# Substitutions in a helical minibinder against a Clostridia hydrocarbon binding protein

The starting design was an 82-residue minibinder that laid its second and third helices against a hydrocarbon binding protein from Clostridia, which contains a V4R domain. All structures and substitution effects described here came from calculation, not experiment.

Target sequence: MSNTNSIKLQRNWKNMILISHGFFHCWRQTVEETIGQQEAKKLVQRFWELVGQGTAEAYLKKNRDPDSVEDVVQAFARASEVMGETVRVEKDGEAVLLVHDACPWIDSYRDYGSPGQCQLGCDRWFGAAVEGISPRLRVETTACQAAGDQTCARRFTFIS

Starting design: MDEKVIKIEKKIRKKRKKYIKKAKKSKDKVEQIDILQRGFLEIEKEFSENLEDSTDDEELELMKVFKKIMKKFIKEMKKVLY

Predicted complex (target, then binder):
């Protein structure tokens, strides 16, 4: 009985992630059909900028340490895990890496007819979230599954 | 069904109706899309915040509520844009 409820909850969580992706792609496709692909790309970028700004706002509301690159990246890793993304955090000297070993966005973009286009939105999300947290924080994409790499990887640093 | 879940459903349903109504008032297609985009994000944000504070039983019910409301939002969005 409790094991059955736990299995059902896990299935519902995974289904909710898929449904959320479906709603985004339905919105994206509707926008493309309405105003054309080039203008739609700008609105997709704005969509993910707004999501990233919200992530930064949520981060700052909590008792966090925005002067710690690792604390920021751990928060991004947690946000990623909640959305069904398989991530790990690694130190690289003073830099911190966020690595996505598996990401449902690569699959949903393929399934909804726009394979390989997830990086545009994803890079805007990271950029907006980083900018919203600290003016000293920088992010660089160093690997991308949509470009043929084995993982997606982002390198976070502070500038002087 | 929990009183908390019913209250959350009512709040999110009100947000959906608000953003759909606001988008219908605009005559600029790009502005309509921007309004609907913000509505989509506001609904997801509200749902996510309430999931974090929920019991397992509440999560099951909230997930059903989210599916229902978002299906209707997409349907209404298409009517606004098409």
């Amino acid at each position: 009985m409790s094991n059955t409820n736990s299995i059902k909850l896990q299935r519902n969580w995974k289904n909710m992630i898929l449904i959320s992706h479906g709603f985004f792609h339905c919105w994206r496709q509707t926008v493309e059909e309405t105003i054309g692909q080039q203008e739609a790309k700008k609105l997709v970028q704005r969509f993910w900028e707004l999501v990233g700004q919200g992530t930064a706002e949520a981060y700052l509301k909590k008792n966090r340490d925005p002067d710690s690159v690792e604390d920021v990246v751990q928060a991004f890793a947690r946000a990623s895990e909640v959305m069904g993304e398989t991530v790990r955090v690694e130190k690289d000297g003073e830099a911190v890496l966020l690595v996505h070993d598996a990401c449902p966005w690569i699959d949903s973009y393929r399934d909804y007819g726009s394979p390989g286009q997830c990086q545009l939105g994803c890079d805007r999300w990271f950029g907006a979230a980083v900018e919203g947290i600290s003016p000293r924080l920088r992010v660089e994409t160093t690997a991308c599954q949509a470009a043929g790499d084995q993982t997606c990887a982002r390198r976070f640093t502070f500038i002087s | 069904m929990d009183e908390k879940v019913i209250k959350i459903e009512k709040k999110i349903r009100k947000k959906r109706k608000k953003y759909i109504k606001k988008a219908k008032k605009s005559k600029d297609k790009v502005e309509q899309i921007d309004i609907l985009q913000r509505g989509f994000l506001e609904i997801e944000k509200e749902f996510s915040e309430n999931l974090e504070d929920s019991t397992d039983d509440e999560e099951l019910e909230l997930m059903k509520v989210f599916k229902k409301i978002m299906k209707k939002f997409i349907k209404e969005m298409k009517k606004v844009l098409y």

The binder's second helix brought Ile33, Gln37, Phe40 and Leu41 against a largely hydrophobic target surface that included Phe23, Trp27, Val31, Phe47 and Leu50. Its third helix ran along the target from Lys8 to Thr30, and its terminal Tyr82 hydrogen-bonded to target Glu33. Each candidate was built on the current lead and compared with it.

## Met63Tyr + Leu81Phe

Met63Tyr + Leu81Phe left predicted binding essentially unchanged. Binder Tyr63 met the same target residues as the methionine had (Asn12, Trp13 and Met16), while binder Phe81 rested on target Thr30 just as the leucine had. The aromatic rings fitted but found no new partners, and the starting design remained the lead.

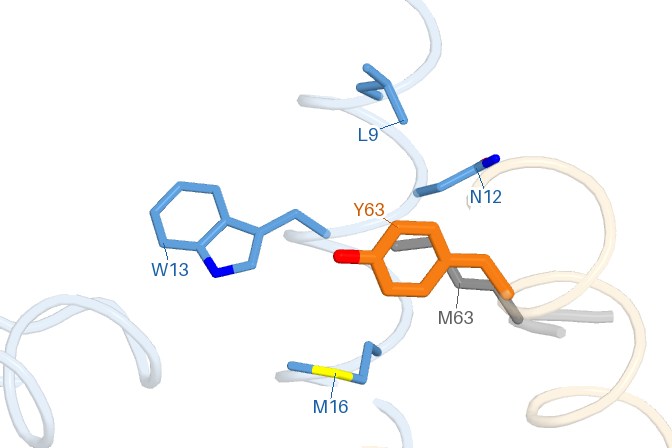
Met63Tyr near target Asn12, Trp13 and Met16, with the old side chain gray, the new one orange and target residues blue. Each close-up shows one of several predicted models, with close polar atoms joined by dashes; a bond that most other predictions lack is treated as absent in the text.

## Gln37Glu + Phe66Tyr

The calculation favored Gln37Glu + Phe66Tyr, and both were carried forward. On the binder's second helix, Glu37 kept the glutamine's contacts with target Trp27 and Phe47 and added a salt bridge to target Arg46. Glutamate has much the same shape as glutamine, so it can add charge without giving up packing. On the third helix, Tyr66 reached beyond target Met16 to Ser20 and Phe23. Either change could have outweighed the lost contact between binder Leu41 and target Val51.

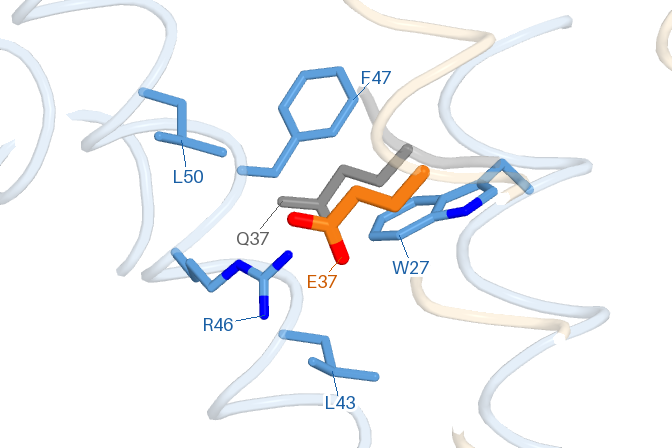
Gln37Glu with target Trp27, Arg46 and Phe47.

## Glu59Gln

Glu59Gln was predicted to improve binding greatly and joined the lead. Binder Glu59, early in the third helix, had only grazed target Leu9 in the current lead, whereas the glutamine settled against it. A neutral amide is generally cheaper to shield from water than a carboxylate, which may explain why it suited a spot beside a leucine. The change in contacts was modest for so large an effect.

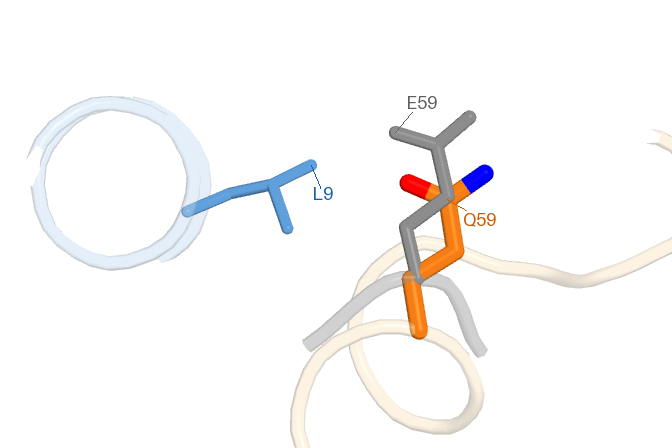
Glu59Gln beside target Leu9.

## Lys14Glu + Ile74Leu

With Lys14Glu + Ile74Leu, the binder was predicted to bind more tightly, making this the new lead. Binder position 14, on the first helix, had no lasting contact with the target as either residue. On the third helix, Ile74 had by then been touching only target Cys26, and Leu74 spread across Phe23, Cys26 and Trp27. Leucine branches farther from the backbone and suits helices well, so it is the likelier contributor, although it was not tested alone.

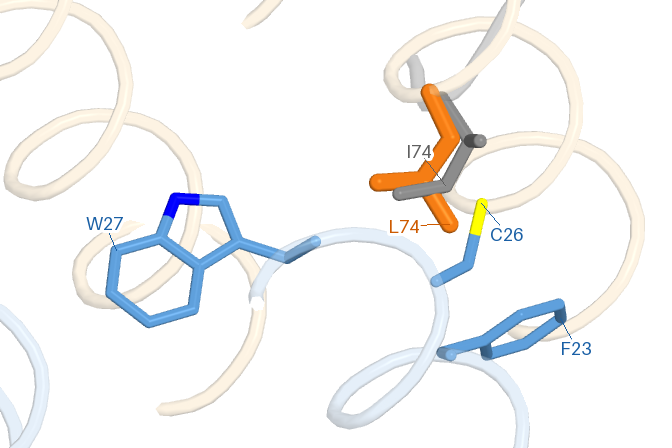
Ile74Leu among target Phe23, Cys26 and Trp27.

## Glu37Ile + Phe40Val

The predicted effect of Glu37Ile + Phe40Val was strongly negative, and the pair was dropped. In the lead, binder Glu37 lay against target Trp27 and Phe47 and hydrogen-bonded to the latter's backbone, while binder Phe40 sat among target Phe23, Trp27 and Phe47. The candidate could not be placed reliably on the target, so its contacts are unknown. Losing a polar anchor and shrinking a central ring were both plausible causes.

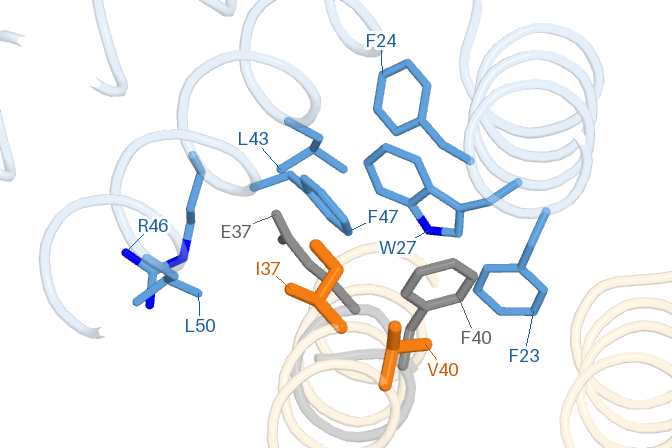
Glu37Ile + Phe40Val with target Phe23, Trp27, Arg46 and Phe47.

## Lys71Met + Lys78Glu

Lys71Met + Lys78Glu was predicted to impair binding severely, and neither was kept. Both sit on the binder's third helix. Met71 preserved the lysine's contact with target Phe23, but Glu78 gave up a glancing contact with target Cys26 and Thr30, and binder Lys67 lost target Ile19. These small losses do not readily explain the drop. The pair also removed two positive charges and added a negative one, which may have mattered.

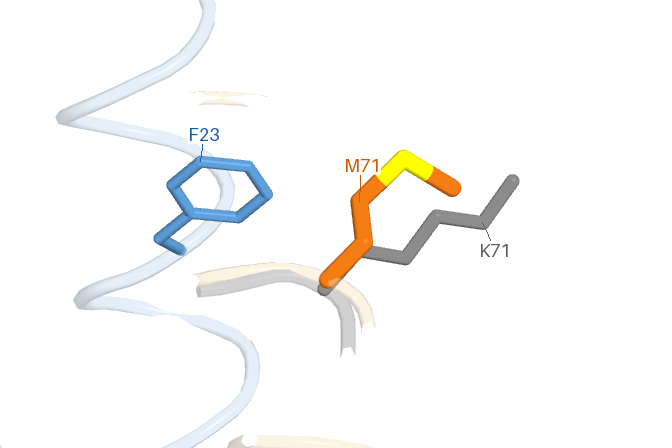
Lys71Met next to target Phe23.

## Glu37Gly + Glu52Gln

The calculation disfavored Glu37Gly + Glu52Gln, so the lead stood. Binder Gly37 hardly reached target Trp27 and Phe47 and lacked the glutamate's hydrogen bond. Binder Gln52 exchanged a salt bridge to target Lys62 for contacts with target Arg78, Ala79 and Val82. The whole binder shifted, pulling its Ile33 away from target Ile35 and Leu43. The two acids may have helped fix the second helix in position, and glycine also tends to destabilize helices.

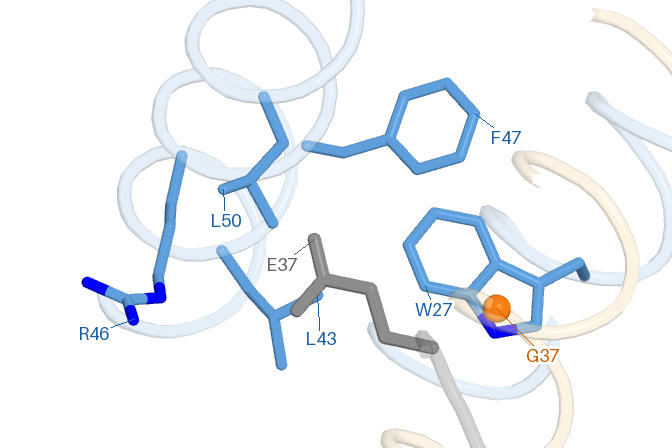
Glu37Gly near target Trp27, Arg46 and Phe47.

## Asp34Leu + Lys67Ile

Asp34Leu + Lys67Ile had a positive predicted effect, and both entered the lead. Binder Asp34 had started out paired with target Arg46 but no longer held a consistent contact, whereas Leu34 leaned against that arginine. Binder Ile67 retained target Ile19 and added Phe23, a nonpolar setting that suits isoleucine. Elsewhere, binder Phe40 gained target Phe24 and binder Phe47 gained target Trp13, though binder Asp57 lost a hydrogen bond to target Asn5. Broader hydrophobic packing was the likely benefit of the pair.

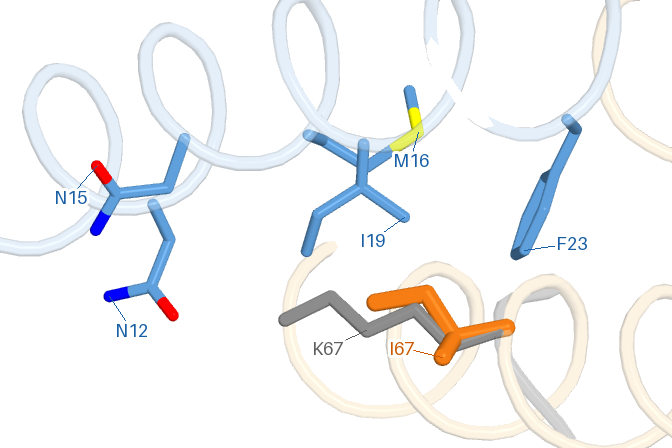
Lys67Ile alongside target Met16, Ile19 and Phe23.

## Glu37Ser + Leu51Phe

The candidate carrying Glu37Ser + Leu51Phe was predicted to bind more weakly and was set aside. Binder Ser37 hydrogen-bonded to target Trp27 but no longer reached target Arg46 or Phe47. Binder Phe51 simply inherited the leucine's contact with target Trp13. The binder's Leu34 also lost target Arg46, and its Glu52 lost target Lys62. Serine was probably too short to replace glutamate, though the bulkier Phe51 may have contributed.

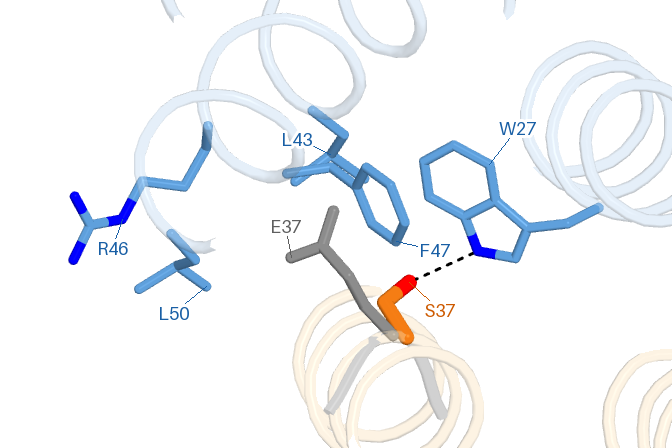
Glu37Ser with target Trp27, Arg46 and Phe47.

## Arg38Asp + Met63Gln

Arg38Asp + Met63Gln made no appreciable difference to predicted binding and was not adopted. Binder Arg38 had sat close to the like charge of target Arg46, and Asp38 turned that into a salt bridge. Binder Gln63 kept target Asn12 and Met16 but let go of Trp13. The backbone hydrogen bond made by binder Glu37 also disappeared, along with the recently gained contacts to target Phe24 and Trp13, so gains and losses may have canceled.

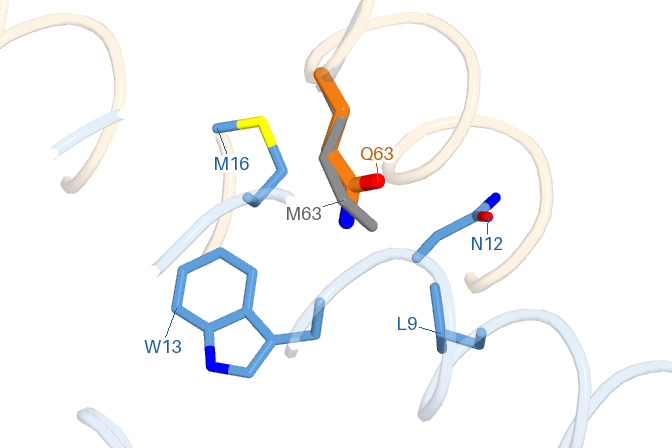
Met63Gln near target Asn12, Trp13 and Met16.

## Val30Ile + Met63Gln

Predicted binding also held level with Val30Ile + Met63Gln, leaving the lead unchanged. Binder Ile30 reached target Ile35, which the shorter valine had not, while binder Gln63 touched only target Met16. Binder Ile67 traded target Phe23 for Met16. Since tyrosine and glutamine had both appeared at binder position 63 without a net penalty, that position seemed tolerant.

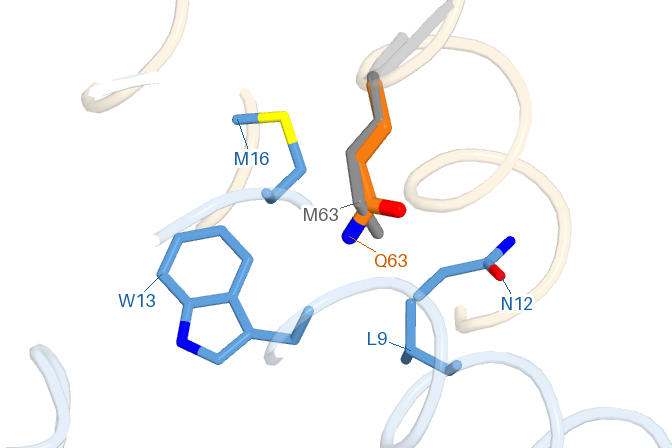
Met63Gln with target Leu9, Asn12, Trp13 and Met16.

## Leu60Phe + Tyr82Phe

Leu60Phe + Tyr82Phe was heavily disfavored by the calculation and was discarded. Binder Leu60 had fitted against target Lys8, Leu9 and Asn12, but the larger phenylalanine kept only Asn12. At the binder's C-terminus, Phe82 stayed on target Thr30 but, lacking a hydroxyl, lost the hydrogen bond and contact with target Glu33. The pair apparently loosened both ends of the third helix, and their shares could not be separated.

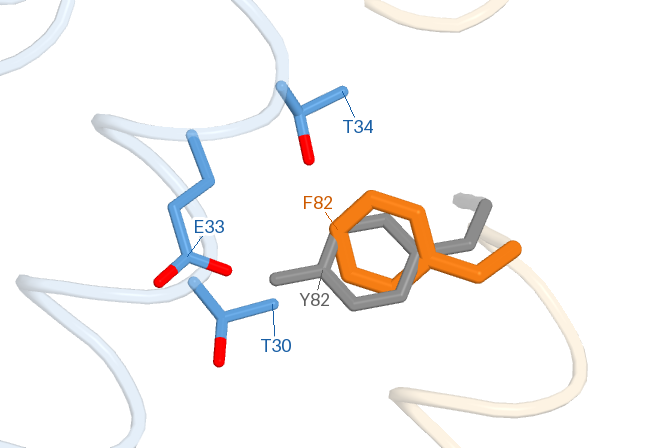
Tyr82Phe beside target Thr30, Glu33 and Thr34.

## Lys29Ile + Ile33Met

Much weaker binding was predicted for Lys29Ile + Ile33Met, which was not retained. Binder Ile29 touched target Thr34 as the lysine had. Binder Met33 abandoned target Ile35 and Leu43, moving toward Thr30 and a backbone hydrogen bond with Trp27. Farther along, binder Glu37 lost its packing against target Arg46, and binder Phe40 lost target Phe24 and Trp27. Compact, branched isoleucine may seat this helix better than flexible methionine, though Lys29Ile could share responsibility.

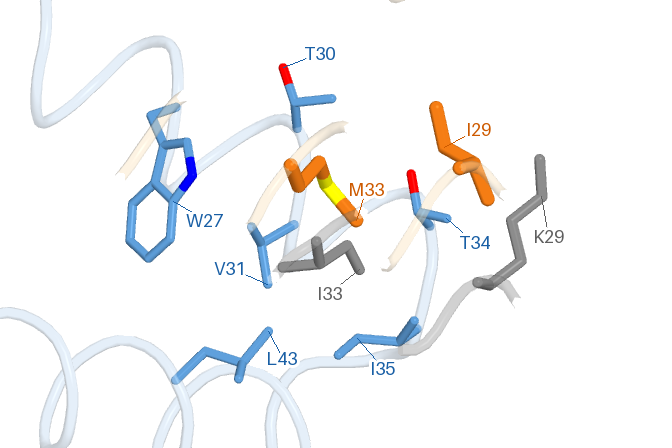
Lys29Ile + Ile33Met with target Val31, Thr34, Ile35 and Leu43.

## Glu44Ala

Glu44Ala alone was predicted to impair binding sharply, so the glutamate stayed. Neither residue at this position on the binder's second helix made a persistent target contact, and direct contacts therefore do not explain the result. The neighboring interface did rearrange: binder Ile33 moved from target Ile35 and Leu43 toward Trp27, and binder Glu37 stopped packing against target Arg46. Glu44 may act indirectly, through the binder's own structure or longer-range charge effects.

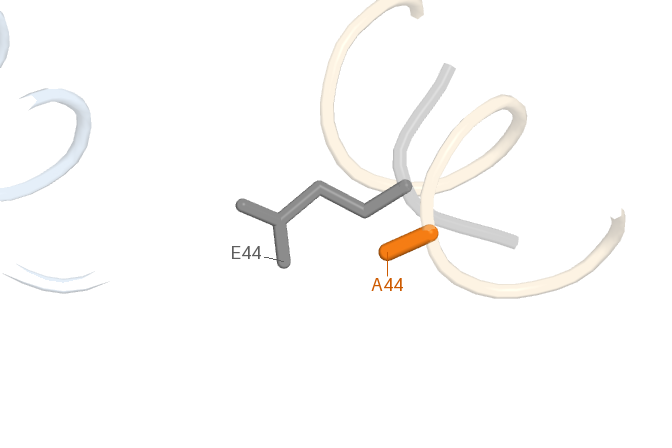
Glu44Ala, with no target residue near enough to be drawn.

## Arg38Asp

On its own, Arg38Asp was neutral for predicted binding and was not carried forward. Binder Asp38 again replaced a like-charge approach to target Arg46 with a salt bridge, and binder Leu34 gained target Leu43. However, binder Glu37 again lost its backbone hydrogen bond, and binder Phe47 lost target Trp13. With Glu37 already paired to Arg46, a second acid may have had little to add.

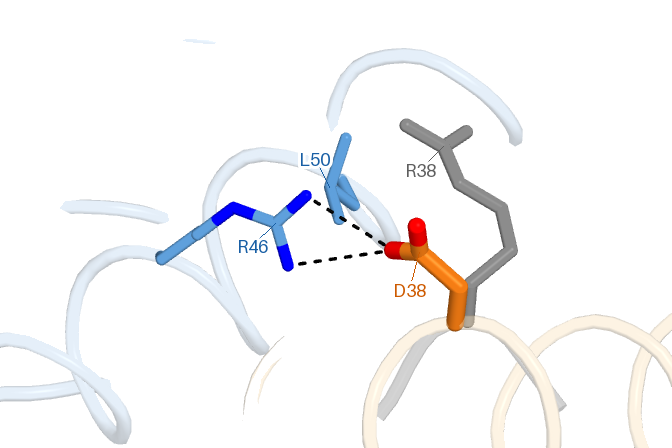
Arg38Asp near target Arg46 and Leu50.

## Phe40Asn + Met70Phe

The calculation came out strongly against Phe40Asn + Met70Phe, and the lead was kept. Binder Phe40 had nestled among target Phe23, Phe24, Trp27 and Phe47, with binder Met70 also touching Phe23. No trustworthy arrangement of the new complex emerged. A small polar asparagine is a poor match for that aromatic cluster, and Phe70 may have crowded it. Both candidates that replaced Phe40 lost a well-defined binding mode, though each carried another substitution.

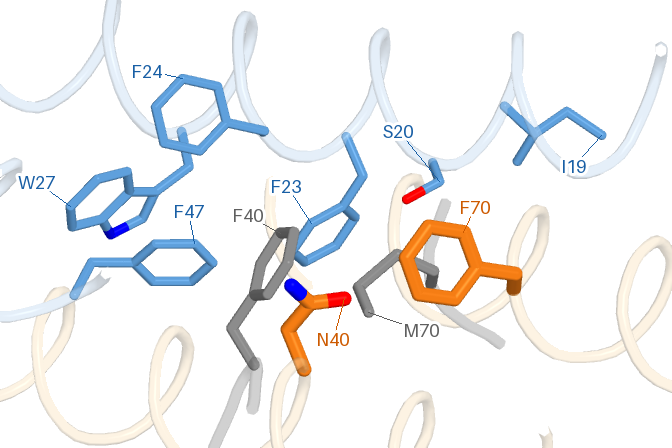
Phe40Asn + Met70Phe among target Phe23, Phe24, Trp27 and Phe47.

## Met77Gln + Tyr82Trp

Met77Gln + Tyr82Trp had a large negative predicted effect and was rejected. Binder Met77 had covered target Trp27 and Thr30, whereas the more polar glutamine lay against Phe23 and Trp27. Binder Trp82 merely brushed target Glu33, losing the tyrosine's hydrogen bond and its contact with Thr30. Binder Ile33 also slipped off target Ile35 and Leu43. Losing the hold on Thr30 and Glu33 plausibly unsettled this end of the interface.

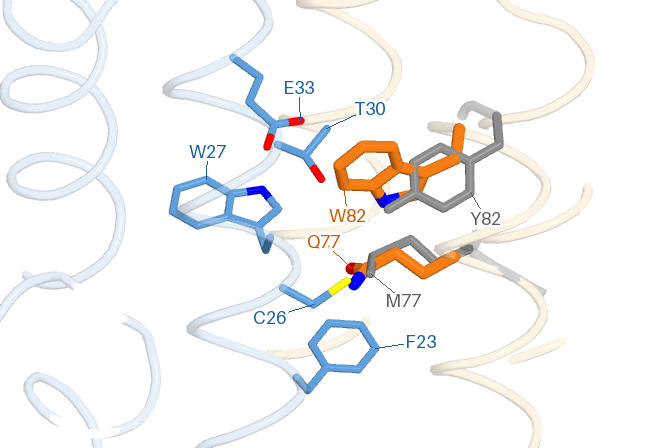
Met77Gln + Tyr82Trp near target Trp27, Thr30 and Glu33, with the old binder superimposed on the new pose.

## The final design and what the target favors

The best design overall carried Lys14Glu + Asp34Leu + Gln37Glu + Glu59Gln + Phe66Tyr + Lys67Ile + Ile74Leu. It was predicted to bind far more tightly than the starting design, with a confidently modelled interface.

Final design: MDEKVIKIEKKIREKRKKYIKKAKKSKDKVEQILILERGFLEIEKEFSENLEDSTDDEQLELMKVYIKIMKKFLKEMKKVLY

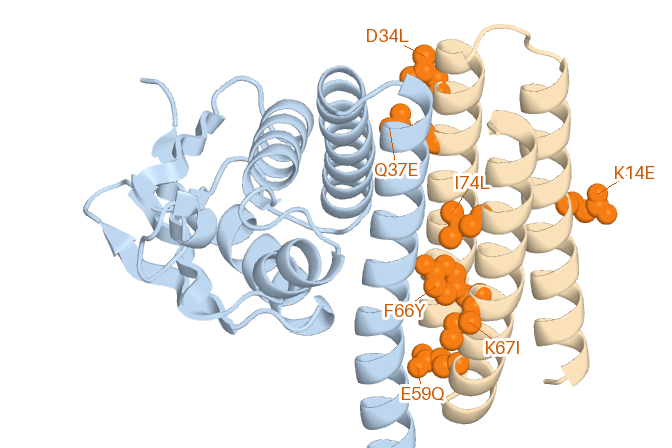
The final complex, with the target pale blue, the binder pale orange and side chains that differ from the start as orange spheres.

The predictions favored hydrophobic coverage of the target's Phe23, Phe24, Trp27 and Phe47. In the binder, that meant an aromatic Phe40 at the center, supported by Leu41, Tyr66, Ile67, Met70, Leu74 and Met77. Branched aliphatic residues suited the flanks, with Ile33 against target Ile35 and Leu43, Leu34 against target Arg46, and Leu60 against target Leu9. The clearest single gain in predicted binding came from neutral glutamine at binder position 59, also beside Leu9.

The favored polar anchors were binder Glu37, which reached target Arg46 and the Phe47 backbone, and binder Tyr82, whose hydroxyl suited target Glu33. Binder Glu52 may have helped through target Lys62. Positions 38 and 63 of the binder tolerated the changes tried without any net predicted gain.

The predictions argued against shrinking binder residues 37 or 40, replacing Tyr82 with another aromatic, enlarging Leu60, putting methionine at 33, or replacing Lys71 and Lys78 together. Those warnings all rest on paired substitutions. The one against Glu44Ala rests on a single change, and shows that a residue can matter to predicted binding without steadily touching the target.